The target is a cytochrome c biogenesis protein from Vibrio.

Target sequence: MESQEGYAIVLSTTNDEESRQAIIEALLNEKLAACIQVMPISSYYQWHGEVNCDEESLMIIKILHRHYIEVERVILAHHNYQVPQVVMLPIETGFHEYLQWIQKSSK

Starting nanobody, numbered sequentially along its chain: EVQLVESGGGLVQPGRSLTLSCAASGFTVSKWDMGWYRQAPGKQRELVAAIRNEKTVYADSVKGRFTISRDNAKNSIYLQMNSLRPEDTALYYCAAVRGYTEDYVYWGQGTQVTVSS

Modelled complex:
Amino acid sequence: MESQEGYAIVLSTTNDEESRQAIIEALLNEKLAACIQVMPISSYYQWHGEVNCDEESLMIIKILHRHYIEVERVILAHHNYQVPQVVMLPIETGFHEYLQWIQKSSK
Amino acid sequence: EVQLVESGGGLVQPGRSLTLSCAASGFTVSKWDMGWYRQAPGKQRELVAAIRNEKTVYADSVKGRFTISRDNAKNSIYLQMNSLRPEDTALYYCAAVRGYTEDYVYWGQGTQVTVSS
């Protein structure tokens, strides 16, 4: 039997703690993510023709690749931004037992 | 529910000053991208000023005359308009959005500013 197996991280950012918590809790409770790591970041971008800087949180979300569409849906349902960052990076390889743990922690 | 309510418009003579206020409810102004837009009859709505965190921007036509500010305690933003000119006559709107986009989603109903002799 062939399965579309694989692992990925999903990156998403927000400046709002309530939205961040809602996303984290939804993804973990639905077993769509095995682990979510949070880092403080500074984000630089163009805003009305000038460089702006925002302080945000980066979420690093460990998932099965096949769950991406549902992960994106859950993130968008709780995200506070109009056009949020939600991008997937496939995991090429990793420590076998860690990857198995992602599988076992996911639905 | 997000609401934006503008006030402070009126009829003023050229060279005078006026302060517009935008009271926000349903969110905290300090965390949002907010701005003032204006629309004169027969023209497209245009940006006047915007504020995000500690940074402000202004349309070239109002630089040095208008100042946008934010008062977090009153959950409001303001537009101080000095040295008013007839071409500043317009319906002035408060607008808001979250995130990086400049496509503002929430709009007030507007307050009329008329500058005439």
């Amino acid at each position: 039997m062939e399965s579309q197996e694989g692992y990925a991280i999903v990156l998403s950012t927000t400046n709002d703690e309530e939205s961040r918590q809602a996303i984290i809790e939804a993804l973990l409770n639905e077993k769509l993510a095995a682990c979510i790591q949070v880092m403080p970041i500074s984000s630089y971008y163009q805003w009305h023709g000038e460089v702006n800087c925002d302080e945000e949180s980066l979420m690093i979300i460990k998932i099965l690749h096949r769950h991406y569409i549902e992960v994106e849906r859950v993130i968008l349902a709780h995200h506070n931004y109009q056009v949020p960052q939600v991008v997937m990076l496939p995991i090429e390889t990793g420590f076998h037992e860690y990857l198995q743990w992602i599988q076992k922690s996911s639905k | 529910e997000v609401q934006l309510v503008e006030s402070g418009g009126g009829l003023v003579q050229p060279g005078r000053s006026l302060t517009l206020s935008c009271a926000a409810s349903g969110f905290t102004v300090s965390k949002w991208d907010m701005g003032w837009y204006r629309q004169a009859p027969g023209k497209q709505r245009e940006l006047v000023a915007a504020i995000r965190n500690e940074k402000t921007v202004y349309a070239d036509s109002v630089k040095g005359r208008f100042t946008i500010s934010r008062d977090n305690a009153k959950n409001s933003i303001y537009l101080q308009m000095n040295s008013l000119r007839p071409e500043d006559t317009a319906l002035y709107y408060c607008a808001a959005v979250r995130g990086y986009t400049e496509d503002y989603v929430y709009w007030g109903q507007g307050t009329q500013v008329t500058v005439s002799s």

All structures and binding effects described here are computed predictions, not measurements.

The first design makes two substitutions in the nanobody's CDR3, Arg98His and Gly99Ile. Arg98 lies against target Asn80 and Tyr81 and shares a backbone-to-backbone hydrogen bond with target Gln82, while Gly99 only grazes Tyr81. Predicted affinity for this variant goes down, so the starting sequence remains the working design. The model cannot place the variant reliably. Replacing a flexible glycine with a branched residue may restrict the loop, but either substitution could be responsible.

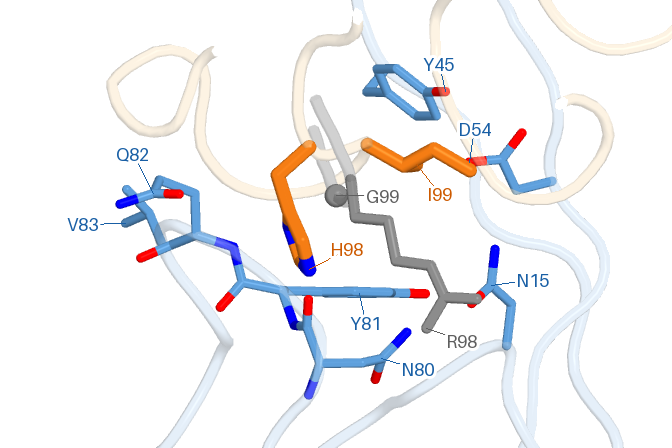
Arg98His and Gly99Ile are laid onto the earlier pose near target Asn80, Tyr81 and Gln82, with old side chains gray, new ones orange and target residues blue. The close-ups each come from a single predicted structure, whose polar contacts are dashed; the discussion ignores those that don't recur across predictions.

Next come Asp33Ser in CDR1 and Tyr100Lys in CDR3. Asp33 rests against target Trp47 and hydrogen-bonds to it. Tyr100 hydrogen-bonds to target Ser43 and Glu56 and leans on Tyr45, Glu56 and Tyr81. Per the model, the pair probably boosts affinity for the target, and this becomes the working design. Ser33 hardly reaches Trp47, while Lys100 keeps the Tyr45 contact and forms salt bridges with target Asp54 and Glu56. Binder Lys31 and Asn53 also gain hydrogen bonds, and Lys55 loses one. A positive charge beside two carboxylates is a plausible source of the gain, though the substitutions are not tested separately.

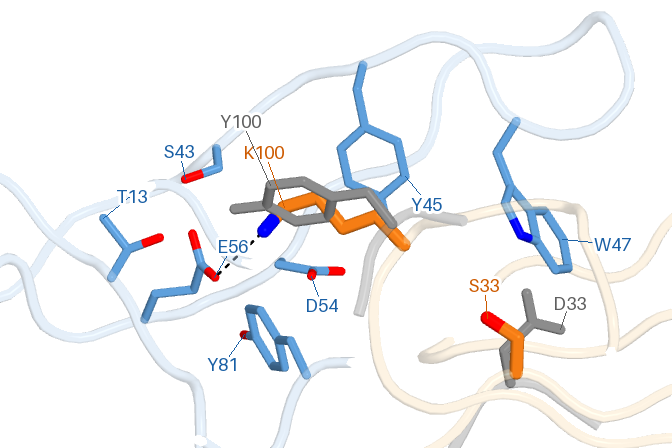
Tyr100Lys and Asp33Ser are shown with target Tyr45, Trp47, Asp54 and Glu56.

Ser33Trp is then combined with Glu102Asn in CDR3. Ser33 only brushes target Trp47, whereas Glu102 sits against target Trp47 and His48 and hydrogen-bonds to the His48 backbone. Modelled binding with these substitutions worsens sharply, and neither is kept. No dependable structure emerges. Tryptophan may be too large for position 33, although the shorter, neutral side chain at 102 could also contribute.

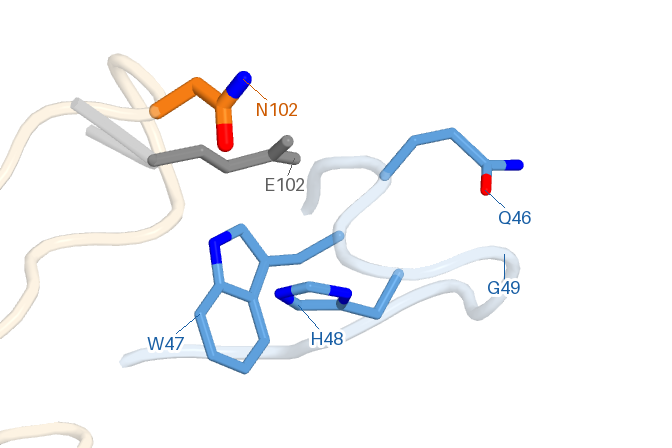
Glu102Asn is shown beside target Gln46, Trp47, His48 and Gly49.

Ser33Leu changes only the serine at the edge of target Trp47. By the model's reckoning, this variant is a much weaker binder than the working design, so serine stays. Again the complex is too uncertain to read contacts from, but this time the loss belongs to one position. The likely explanation is that there is little room here for a bulky side chain, even a hydrophobic one that might otherwise suit an aromatic neighbor.

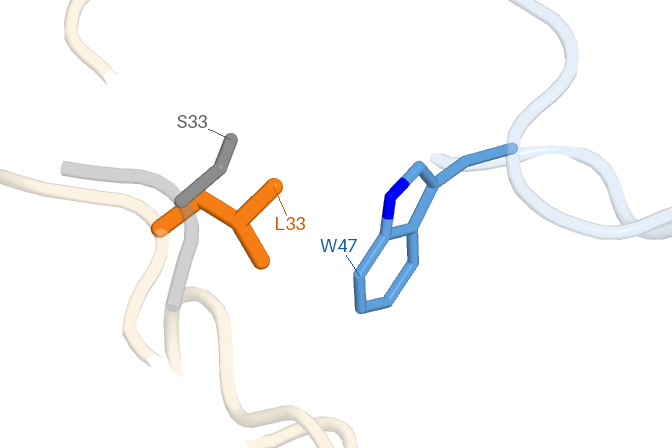
Ser33Leu is shown next to target Trp47.

The next design pairs Lys100Arg with Glu102Val. Lys100 bridges target Asp54 and Glu56 beside Tyr45, and Glu102 contacts target Trp47 and His48. Predicted affinity goes up, and both substitutions enter the working design. Arg100 retains the salt bridges and the Tyr45 contact, adding a hydrogen bond from its backbone to Trp47. Val102 still touches Trp47 and His48 but loses the hydrogen bond, and binder Ala50 now meets His48. Arginine's broad guanidinium group may span the two acids better than lysine's amine, but this comparison alone cannot divide the credit.

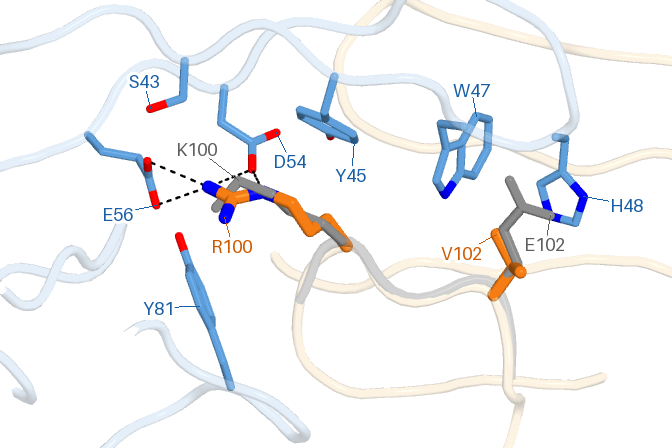
Lys100Arg and Glu102Val are shown with target Tyr45, Trp47, His48, Asp54 and Glu56.

Arg52Lys in CDR2 comes together with Val102Asp. Arg52 hydrogen-bonds to target Tyr45, lies against Trp47 and forms a salt bridge with Asp54, while Val102 touches target Trp47 and His48. Per the model, the pair probably lowers affinity, and it is set aside. Lys52 reproduces the arginine's contacts. Asp102 hydrogen-bonds to the His48 backbone but no longer reaches Trp47. Elsewhere, binder Asn53 loses its bond to the backbone of target Cys53, and binder Arg98 loses some contact with target Gln82. The cost may be spread across these small losses.

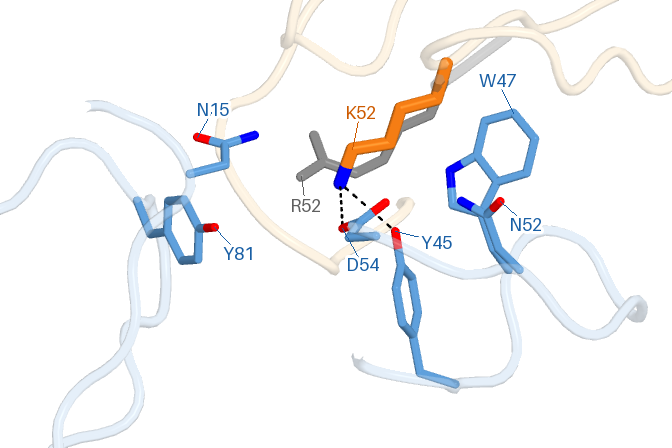
Arg52Lys is shown among target Tyr45, Trp47, Asn52 and Asp54.

Arg100His replaces the arginine that rests on target Tyr45 and pairs with Asp54 and Glu56. Computed binding with histidine worsens, so Arg100 is retained. His100 still meets Tyr45, but it offers the two acids hydrogen bonds in place of salt bridges, and binder Arg98 again loosens its contact with target Gln82. Histidine is shorter and mostly uncharged at neutral pH, which suggests that reach and a full positive charge matter here.

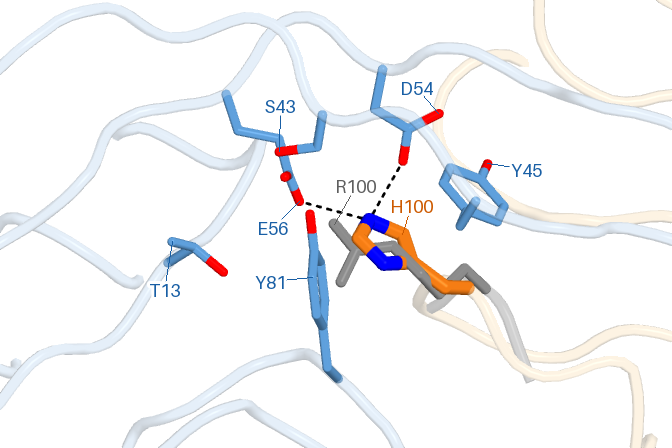
Arg100His is shown with target Tyr45, Asp54 and Glu56.

Arg98Asn alters the CDR3 residue lying along the target loop of Asn80, Tyr81 and Gln82, where it hydrogen-bonds to Gln82. By the model's reckoning, this variant is a stronger binder than the working design, and it takes over that role. Asn98 keeps the backbone pairing with Gln82 and the packing against Asn80 and Tyr81. It gives up the other Gln82 contacts and gains a hydrogen bond to the Asn80 backbone. A compact amide seems to fit this loop well, even though binder Arg100 loses its backbone bond to target Trp47.

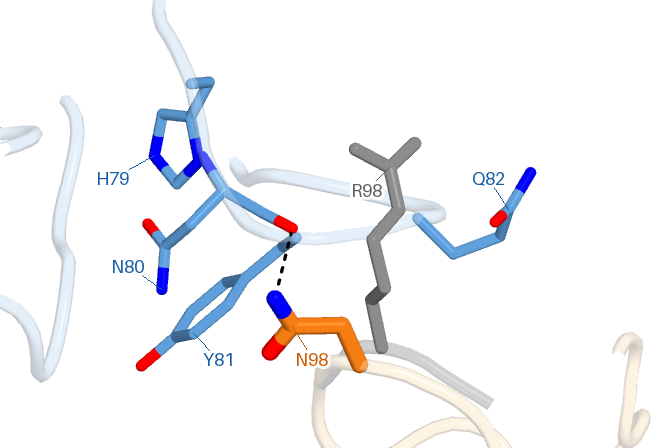
Arg98Asn is shown beside target His79, Asn80, Tyr81 and Gln82.

Another design joins Ile51Met in CDR2 with Val105Leu in CDR3. Ile51 has only glancing contact with target Trp47, and Val105 sits against target Gln82. Predicted affinity for this variant goes down, and both substitutions are dropped. Met51 remains marginal to the interface, while Leu105, despite being larger, scarcely meets Gln82. Poorer packing there could explain the result, though an effect of methionine within the nanobody cannot be excluded.

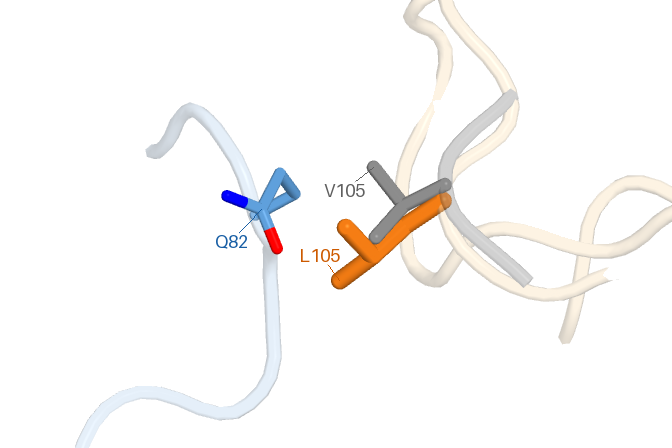
Val105Leu is shown next to target Gln82.

Ser33Tyr is tried with Val57Leu in CDR2. Ser33 skims target Trp47, and Val57 nestles against target Trp47, His48 and Glu50. Per the model, the pair probably lowers affinity a great deal, leaving the working design unchanged. There is no trustworthy pose to inspect. Crowding at position 33 would agree with the tryptophan and leucine results there, but Leu57 may add a penalty of its own.

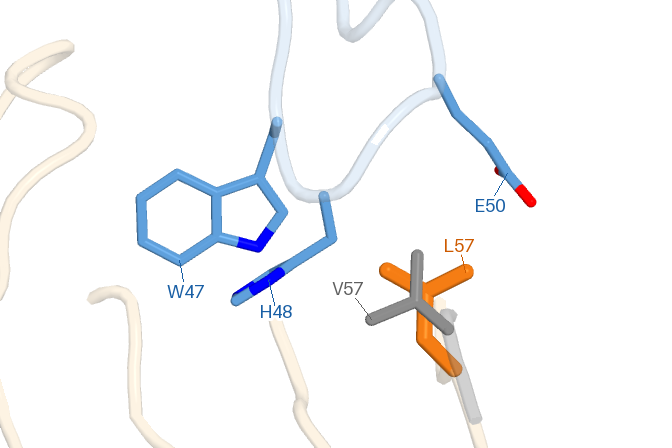
Val57Leu is shown with target Trp47, His48 and Glu50.

Arg100Val and Val102Leu follow. Arg100 contacts target Tyr45, Asp54 and Glu56, and Val102 lies against target Trp47 and His48. Binding with this pair is predicted to worsen greatly, and neither is carried forward. The model finds no convincing arrangement for the complex. Valine cannot form the salt bridges that arginine makes, a likely cause of the loss, although the share due to Leu102 is unknown.

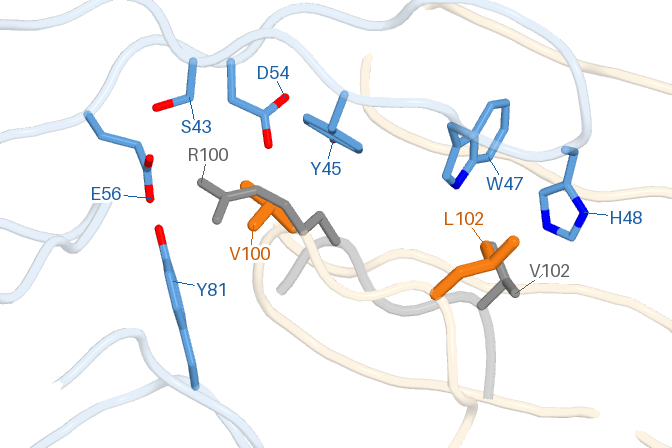
Arg100Val and Val102Leu are shown with target Tyr45, Trp47, His48, Asp54 and Glu56.

Val57Tyr puts an aromatic ring where valine meets target Trp47, His48 and Glu50. By the model's reckoning, the variant is a weaker binder than the working design, so valine remains. Of those three residues, Tyr57 contacts only His48. Binder Ala50 also loses touch with His48, and binder Lys55 loses a salt bridge to Glu50. The ring apparently fits less neatly than valine and disturbs its neighbors.

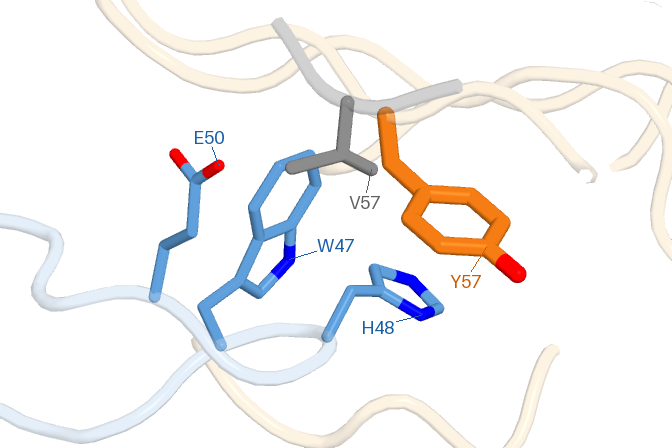
Val57Tyr is shown beside target Trp47, His48 and Glu50.

Val102Glu restores the starting residue where valine touches target Trp47 and His48. Predicted affinity goes up, and glutamate rejoins the working design. Glu102 keeps both contacts and recovers the hydrogen bond to the His48 backbone, while binder Ala50 loses its His48 contact. Glutamate probably benefits from being long enough to pack while also accepting a hydrogen bond, a combination that neither valine nor aspartate fully supplies. This also suggests that Lys100Arg drove the earlier gain when it was paired with Glu102Val.

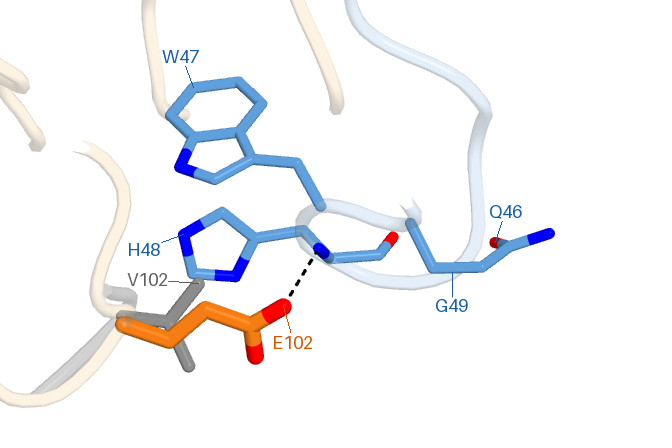
Val102Glu is shown with target Gln46, Trp47, His48 and Gly49.

Ala50Ser adds a hydroxyl to the small CDR2 side chain resting on target Trp47. Per the model, it probably lowers affinity steeply, and alanine is kept. Ser50 still touches Trp47, though the salt bridge from binder Lys55 to target Glu50 disappears. These contacts do not readily explain so large a drop. One possibility is the cost of burying a polar group without a hydrogen-bonding partner.

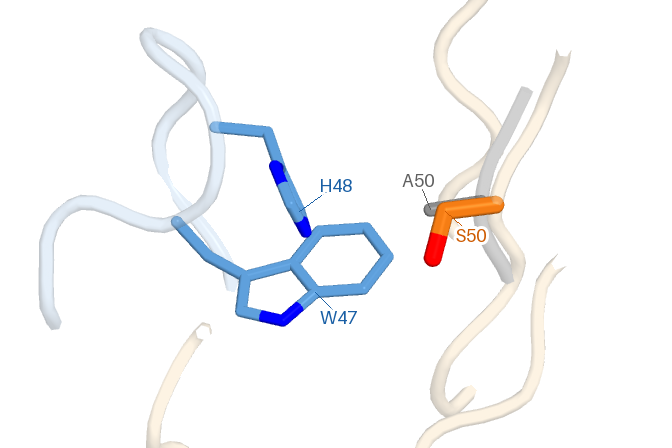
Ala50Ser is shown next to target Trp47 and His48.

Arg52Met changes a residue that hydrogen-bonds to target Tyr45, leans on Trp47, pairs with Asp54 and bonds through its backbone to target Asn52. Modelled binding with methionine worsens severely, so arginine stays. The variant's placement is too doubtful to assign contacts. Methionine offers a long, flexible side chain but neither charge nor hydrogen-bond donors, so the result points to a need for the polar end that arginine and lysine share.

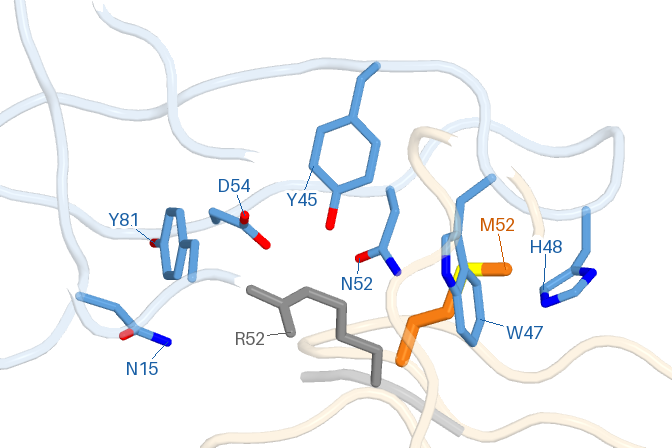
Arg52Met is laid onto the earlier pose near target Tyr45, Trp47, Asn52 and Asp54.

Lys55Asn in CDR2 is combined with Arg100Phe. Lys55 lies against target Trp47 and Asn52 and forms a salt bridge with Glu50, while Arg100 bridges target Asp54 and Glu56 beside Tyr45. By the model's reckoning, this variant is a far weaker binder than the working design, and it is not adopted. Asn55 retains only the Asn52 contact. Phe100 presses against target Ser43, Tyr45, Asp54 and Glu56 without balancing any charge, and binder Arg52 and Asn53 lose their hydrogen bonds to target Asn52. Removing two positive charges from an acidic surface is the likely problem, though their separate effects are unresolved.

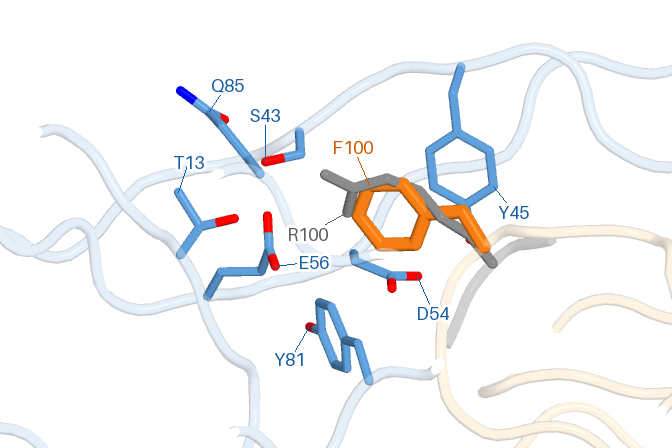
Arg100Phe is shown with target Ser43, Tyr45, Asp54 and Glu56.

The best design overall carries Asp33Ser, Arg98Asn and Tyr100Arg relative to the start. It is predicted to bind far better than the starting nanobody, and its interface is modelled with confidence.

Final sequence: EVQLVESGGGLVQPGRSLTLSCAASGFTVSKWSMGWYRQAPGKQRELVAAIRNEKTVYADSVKGRFTISRDNAKNSIYLQMNSLRPEDTALYYCAAVNGRTEDYVYWGQGTQVTVSS

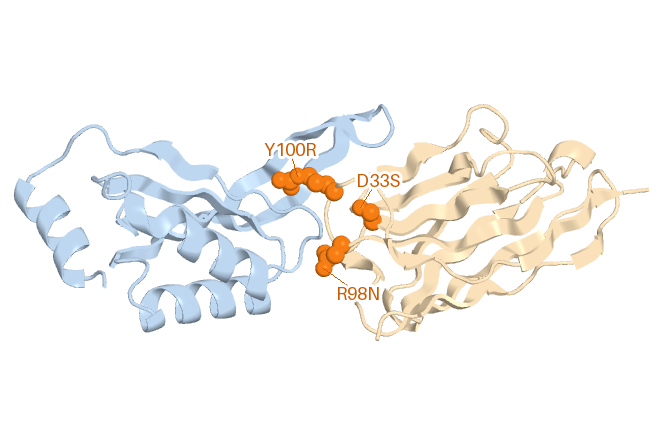
The whole final complex is shown with the target pale blue, the binder pale orange and the side chains that differ from the start as orange spheres.

Against this target, the predictions favor positive charge facing the acidic strand residues. Binder Arg100 pairs with target Asp54 and Glu56, binder Arg52 with Asp54, and binder Lys55 with Glu50. Every design that removes one of these charges fares worse, although position 55 is never tested alone.

Around target Trp47 and His48, the predictions favor a close fit from the binder: a small residue such as serine at 33, nonpolar alanine at 50, compact valine at 57, and glutamate at 102 to combine packing with a hydrogen bond to the target backbone. Binder Leu47 and Tyr104 also contact His48 but are never varied. Along the target loop from Asn80 to Gln82, the preferred binder residues are asparagine at 98 and, on evidence from paired substitutions only, glycine at 99 and valine at 105.

The changes to avoid, according to the model, are bulk at binder position 33, a hydroxyl at 50, a large ring at 57, and uncharged side chains at 52 or 100.